# Side-chain swaps in a minibinder against Ehrlichia ruminantium elongation factor Ts

Target, elongation factor Ts: MKVDINAIKELRDLTGAGVGDCKDALTSCNGDIEKAKTYLREQGIAKAYKKSNKDVSDGLVAICIDGNKGAILEVNSETDFVARNEKFQKLVLNLAFLANQYEIENIEDFLKCEYSNNTNINDEIMSNIAVIGENIHLNKIGCLSVSSGVVCGYIHNPIVDNLGKVGAIVALESKCDVEKLKIFARQIAMHIVATKPEALSLGVLDQNIIDKERDIIKKQVEQLNKPASVLEKIIDGRMAKFYQEVVLMNQMFIMDSQFTVSELIKKKEEELGSSINIVDYKLFIINK

Starting binder: MYSENKITEYDFKNYREFLESQGLSESEVEEAMAILRRAAESGADFEYIERLISIYLKFRRARR

Predicted starting complex, target first:
Amino acid sequence: MKVDINAIKELRDLTGAGVGDCKDALTSCNGDIEKAKTYLREQGIAKAYKKSNKDVSDGLVAICIDGNKGAILEVNSETDFVARNEKFQKLVLNLAFLANQYEIENIEDFLKCEYSNNTNINDEIMSNIAVIGENIHLNKIGCLSVSSGVVCGYIHNPIVDNLGKVGAIVALESKCDVEKLKIFARQIAMHIVATKPEALSLGVLDQNIIDKERDIIKKQVEQLNKPASVLEKIIDGRMAKFYQEVVLMNQMFIMDSQFTVSELIKKKEEELGSSINIVDYKLFIINK
Amino acid sequence: MYSENKITEYDFKNYREFLESQGLSESEVEEAMAILRRAAESGADFEYIERLISIYLKFRRARR
């Protein structure tokens, strides 16, 4: 069976495994890259968890922040060329503003809302499709608010302010000084964009992700031929390391790794004199 | 490919702000910024650049 060279390169980029191991994995998995990735992890050849990108998409992400509330949304397009179109850029920014105004995350409900006099959001999107000549799809909306505190966001490599390919918003509930809290919230948003956590806390981490990772680790560890009680402790230890990688509160802060995000928050509470809680975050990424 | 690996002046402004918040002298901030700019010129991505900030801080704290 001849294995696609491009598949080997992709699997090597995803896993860091050698070319020979990638070829063998793809052969064993009949060319299925996702199965081969799992296979390499189960064999202990690829050790690091890496978030899978399911689909390739183009488009833009926009944020809108207004003190203690904010919105983030993702609009997809057929090609990457639309990202340079100023009409499309303005549409996506305006939609983020309206999402923050209406505080609606349900796309069907949002599309029915007013865009301008006698025009709903769906009509405006259809008008842009006609002018631009590409299909445009509002894919995701995220809205955050707090009664006391701030919402802040960060766009990596923005095309214009608040608009790019990768962005996050984060909501901090606190009575601390707003200007200092904004600076801290932005640093957390920068961290989120860089590390791409799967969940805010262990309690809200998708059980399917937990179960899949535990199964992979179990298969790796069973190869060691150790007593069940020893294997259980090894599995628990590796699961704890996995949580440190993918759960925001457990992650080491990327710009100062002497602290977990949780520890950094406690340090900031002492510095600023009041409690600080991350209520939620949203991270939207246009697929590469 | 996307231009997601391009580090812009917007990103560098935010890196400088963070470094200044860490109690570094102005000469230390400029040294760190030069390291970050050189890494970006060599193709380092956003995640790598932010990890370099952590390494720099660890280095400077060890020498105090």

All structures and binding effects here are computed predictions, and none was measured.

## Mutant 1: Phe18 to Gln, Glu50 to Asp, Arg61 to Phe

These swaps were expected to hurt binding badly, and the mutant could not be placed reliably on the target. In the starting binder, Phe18 in helix 1 lay against the target's Gln187, Phe253 and Met255. In helix 3, Glu50 rested on the target's Ile254 and Met255, while Arg61 formed a salt bridge with its Asp256.

Gln gives up the aromatic ring, Asp shortens the reach, and Phe cannot pair with an acid. Any of these could have contributed. The starting binder remained the parent, the best design so far.

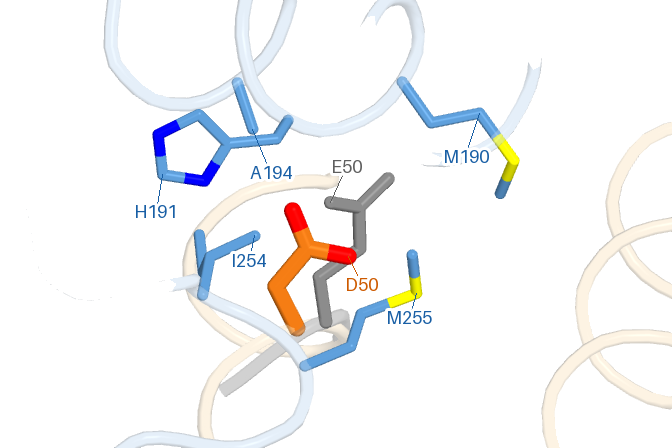
Glu50 to Asp laid onto the parent's pose, with the old side chain gray, the new one orange and target residues Met190, His191, Ala194, Ile254 and Met255 blue. Each close-up shows one of several predicted models, with close polar atoms joined by dashes; the text counts only contacts that most of the models share.

## Mutant 2: Arg61 to Lys

Lys was expected to hurt, so it was not kept. It preserved the positive charge but traded the salt bridge with the target's Asp256 for a hydrogen bond to Gln258. Elsewhere, binder Tyr2 picked up contacts with the target's Asn157 and Ile159, and binder Asn14 hydrogen-bonded to Arg186, without making up the difference. Arg's longer reach and forked tip probably suit Asp256 better.

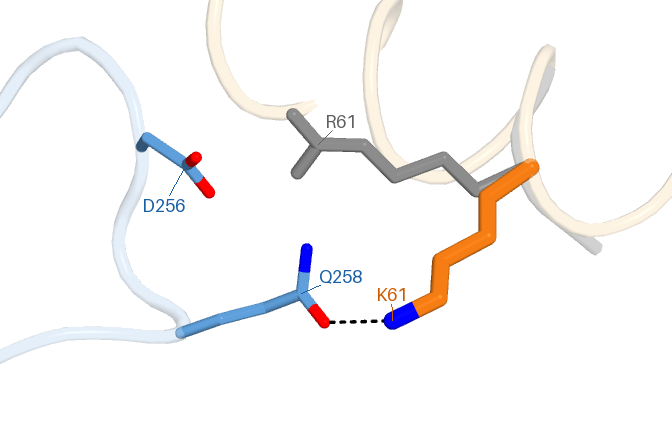
Arg61 to Lys beside target Asp256 and Gln258.

## Mutant 3: Glu17 to Arg, Phe18 to Tyr, Arg51 to His

The prediction was that this trio would hurt severely, and with no dependable bound structure it was dropped. The parent's Glu17 had grazed the target's Ile183 and Arg186, so Arg there would put like charges close together. Tyr18 would add a hydroxyl near the hydrophobic target residues Phe253 and Met255, and His51 might cover Ile254 less well than the longer Arg had. Their separate effects remained unknown.

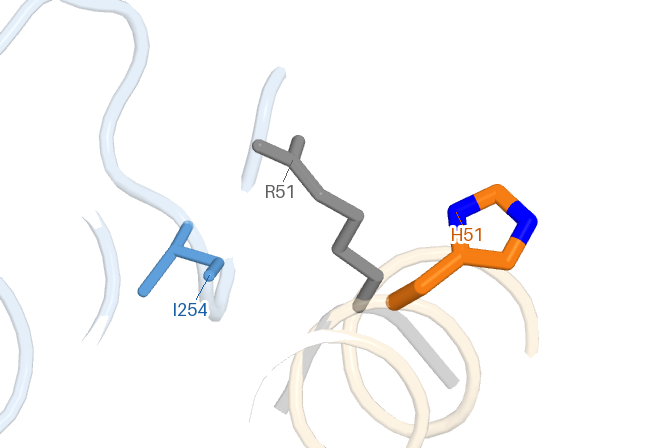
Arg51 to His laid onto the parent's pose, near target Ile254.

## Mutant 4: Glu47 to Leu, Ile55 to Glu, Lys58 to Ile

Together, these helix 3 swaps were expected to help, and the mutant became the parent. Glu47 had only brushed the target's Ala194 and Ile254, whereas Leu47 settled against Ala194. Ile58 leaned on the target's Gln258, where Lys58 had made no lasting contact. Position 55 stayed off the interface.

Binder Arg61 gained a hydrogen bond to Gln258, though it also came near the target's positive Lys267, and binder Phe46 lost touch with Tyr154. Extra nonpolar packing plausibly explained the gain, but no swap was tested alone.

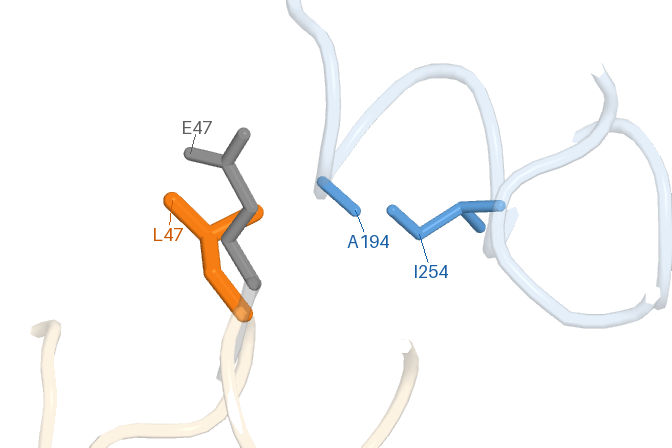
Glu47 to Leu beside target Ala194 and Ile254.

## Mutant 5: Ile7 to Val

Trimming this side chain in the N-terminal loop was expected to help, and Val7 was carried forward. Neither residue made a persistent target contact, and binder Phe46 actually lost its packing against the target's Val193. The contacts did not explain the improvement.

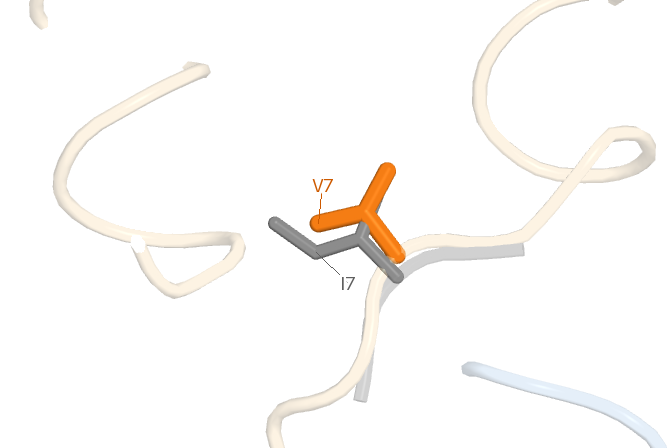
Ile7 to Val, with no target residue close enough to show.

## Mutant 6: Ile35 to Met

Little change in binding was expected, and the parent kept Ile35. This helix 2 position had no consistent contact with the target before or after, which fitted a neutral exchange of hydrophobic side chains.

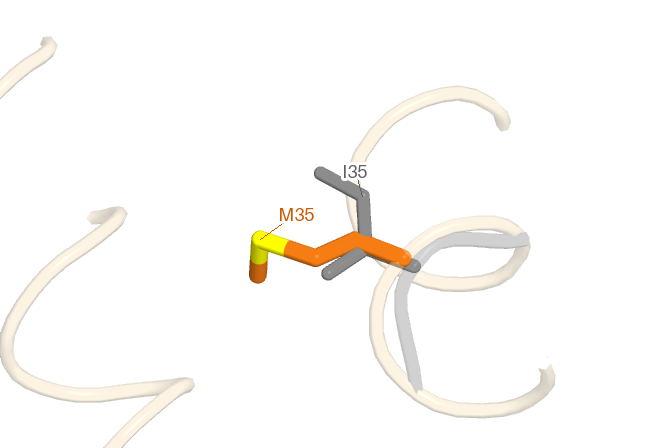
Ile35 to Met, with no target residue within drawing distance.

## Mutant 7: Arg61 to Leu

Leu was expected to hurt a great deal, left the binding mode uncertain and was discarded. Arg61 had paired with the target's Asp256 and hydrogen-bonded to Gln258, and Leu can do neither. Removing the charge near the target's Lys267 evidently did not compensate. Alongside the milder loss with Lys and the poor result of the Phe-containing mutant, this suggested that both Arg's charge and its shape mattered.

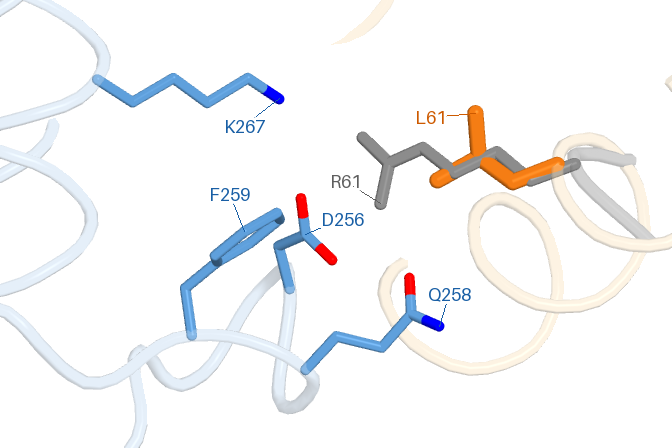
Arg61 to Leu laid onto the parent's pose, with target Asp256, Gln258, Phe259 and Lys267.

## Mutant 8: Gln22 to Arg

This swap was expected to hurt heavily, and no trustworthy complex emerged. Gln22, in the loop after helix 1, had made only glancing contact with the target's Asp256. A positive charge near that acid sounds attractive, but Arg may have crowded the site or competed with binder Arg61. The old contact was too light to explain the loss. Gln22 stayed.

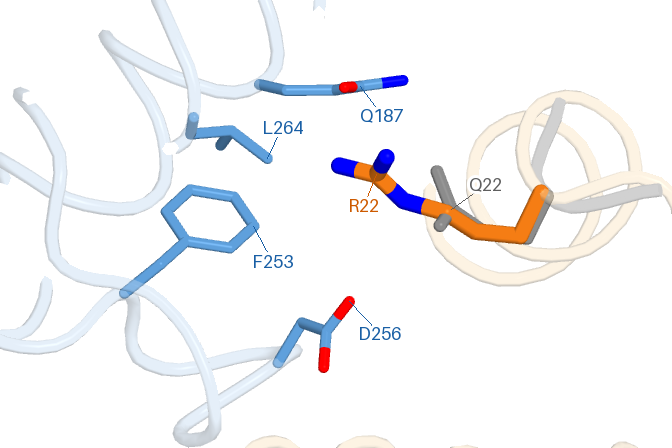
Gln22 to Arg laid onto the parent's pose, near target Gln187, Phe253, Asp256 and Leu264.

## Mutant 9: Phe46 to Thr

Thr was expected to hurt sharply, with no convincing placement on the target, so Phe46 was retained. Its ring in helix 3 had rested against the target's His156 and Ala194. Small, branched and partly polar, Thr probably could not fill that space.

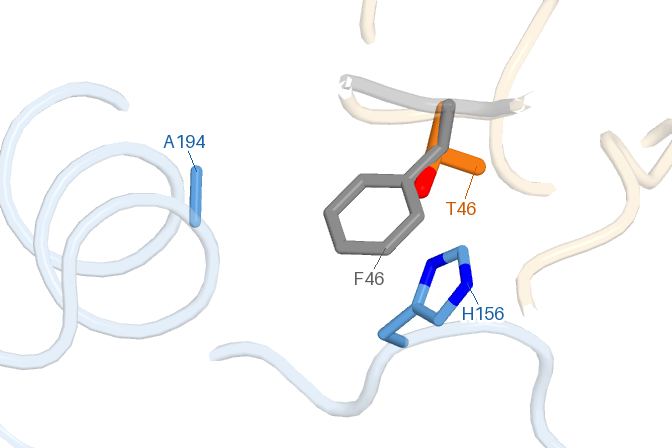
Phe46 to Thr laid onto the parent's pose, beside target His156 and Ala194.

## Mutant 10: Arg51 to Lys

The expected effect was roughly neutral, and the parent was unchanged. Both side chains lay against the target's Ile254. Unlike position 61, this helix 3 site seemed to rely on the nonpolar stem that Arg and Lys share.

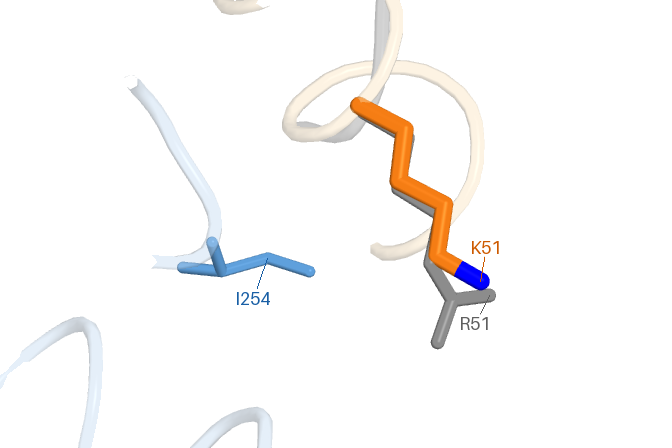
Arg51 to Lys beside target Ile254.

## Mutant 11: Ser21 to Thr

Thr at this helix 1 position was expected to help and joined the parent. It preserved the hydrogen bond that Ser21 had made to the target's Gln187. The added methyl may have steadied the hydroxyl or filled a little space, but no new contact accounted for the gain.

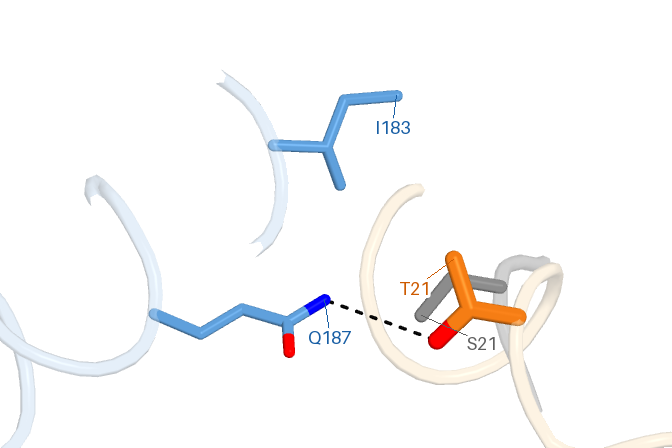
Ser21 to Thr near target Ile183 and Gln187.

## Mutant 12: Thr8 to Ser

Losing a methyl in the N-terminal loop was expected to help, and this mutant became the parent. Thr8 had just skimmed the target's Asn157, while Ser8 nestled against it. The backbone of binder Lys6 gained a hydrogen bond to the target's His156, and binder Asp11 gained hydrogen bonds to His156 and the Asn157 backbone. The smaller side chain probably let this stretch sit closer to the target.

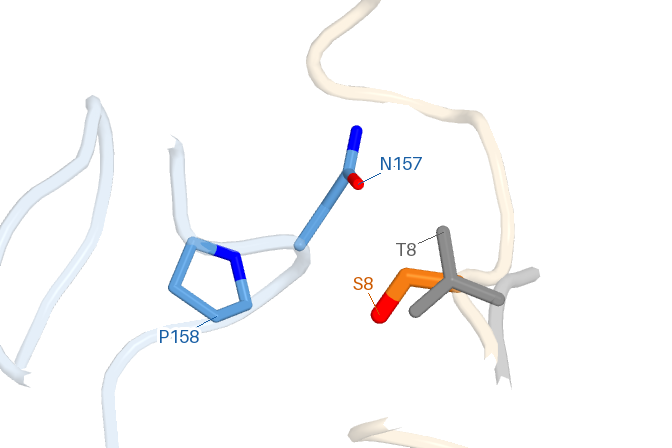
Thr8 to Ser beside target Asn157 and Pro158.

## Mutant 13: Phe46 to Tyr

Adding a hydroxyl was expected to hurt greatly, and the swap was rejected. In this parent, Phe46 contacted the target's His156, Val193 and Ala194. Tyr46 held on to none of them, the binder shifted, and its Glu17 came away from the target's Ile183. Taken with the Thr result, this suggested a snug, largely nonpolar site that needed a ring but could not accommodate a polar tip.

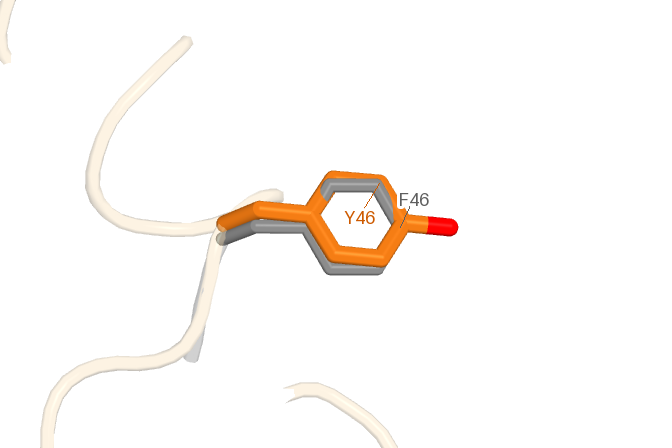
Phe46 to Tyr with the old binder laid onto the new pose, and no target residue close enough to show.

## Mutant 14: Ser54 to Glu

Glu was expected to hurt substantially and gave no reliable bound model, so Ser54 stayed. This helix 3 residue had tucked against the target's Met255 and Asp256. It made a backbone-to-backbone hydrogen bond with Met255 and hydrogen-bonded to both the backbone and side chain of Ser257. Glu was probably too large for so close an approach, and would bring negative charge next to Asp256.

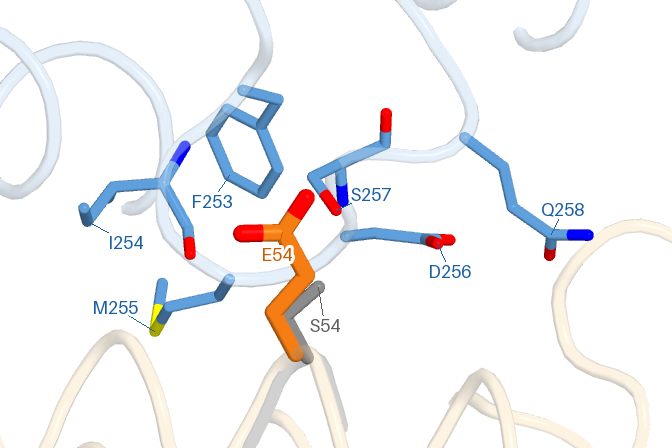
Ser54 to Glu laid onto the parent's pose, with the target loop from Phe253 to Gln258.

## Mutant 15: Lys6 to Leu, Phe46 to Ser, Leu47 to Arg

A large loss was expected from this combination, which had no credible pose and was not kept. Lys6 had bonded to the target's His156 through its backbone, something Leu could in principle preserve. Ser46 removed the ring that had covered the target's His156, Val193 and Ala194, and Arg47 put a charge where Leu had met Ala194 and Ile254. The earlier position 46 swaps made Ser a likely contributor, though its effect was not isolated.

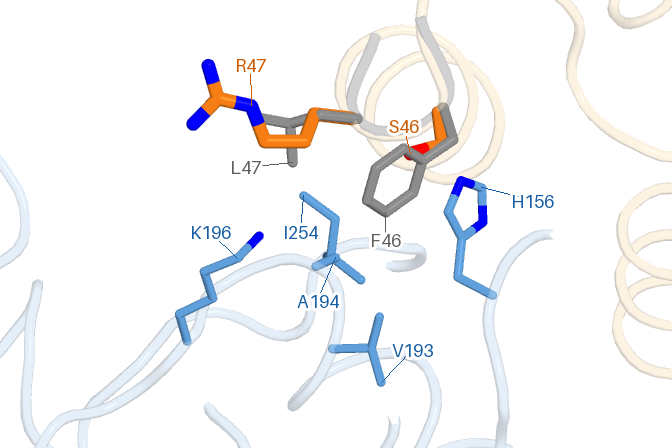
Phe46 to Ser and Leu47 to Arg laid onto the parent's pose, near target His156, Val193, Ala194, Lys196 and Ile254.

## The final design

Mutant 12 was the best overall, with a confidently modelled interface and far better predicted binding than the start. It carried Ile7 to Val, Thr8 to Ser, Ser21 to Thr, Glu47 to Leu, Ile55 to Glu and Lys58 to Ile.

Final binder: MYSENKVSEYDFKNYREFLETQGLSESEVEEAMAILRRAAESGADFLYIERLISEYLIFRRARR

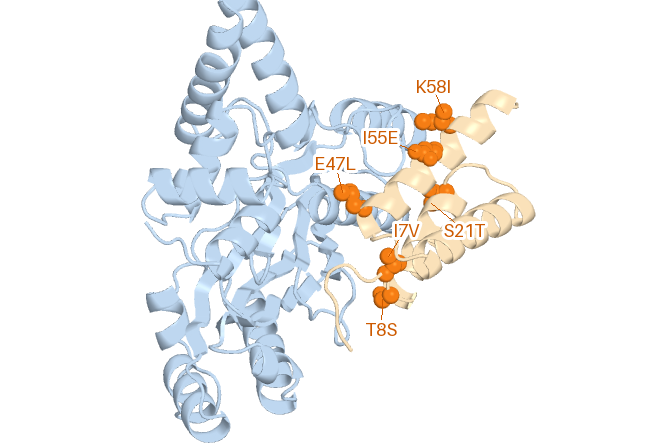
The final complex, with the target pale blue, the binder pale orange and side chains that differ from the start as orange spheres.

## What this target wants from a binder

The predictions favored a binder whose helix 3 supplied Phe46 for the target's His156, Val193 and Ala194, a small Ser54 against its Met255 to Ser257 loop, and Arg61 for its Asp256 and Gln258. Nonpolar Leu47 and Ile58 were favored as part of a group, while either Arg or Lys served at 51.

In helix 1, the favored design placed Tyr10, Tyr15 and Phe18 over the target's Tyr154, Met190, Phe253 and Met255, and paired Glu17 with Arg186, though none was tested alone. Thr21 was preferred to Ser opposite Gln187. The N-terminal loop did better with Val7 and with the small Ser8 beside the target's Asn157.

The predictions argued against shrinking Phe46 or adding a hydroxyl to it, putting a bulky acid at 54, placing Arg at 22, and replacing Arg61, even with Lys.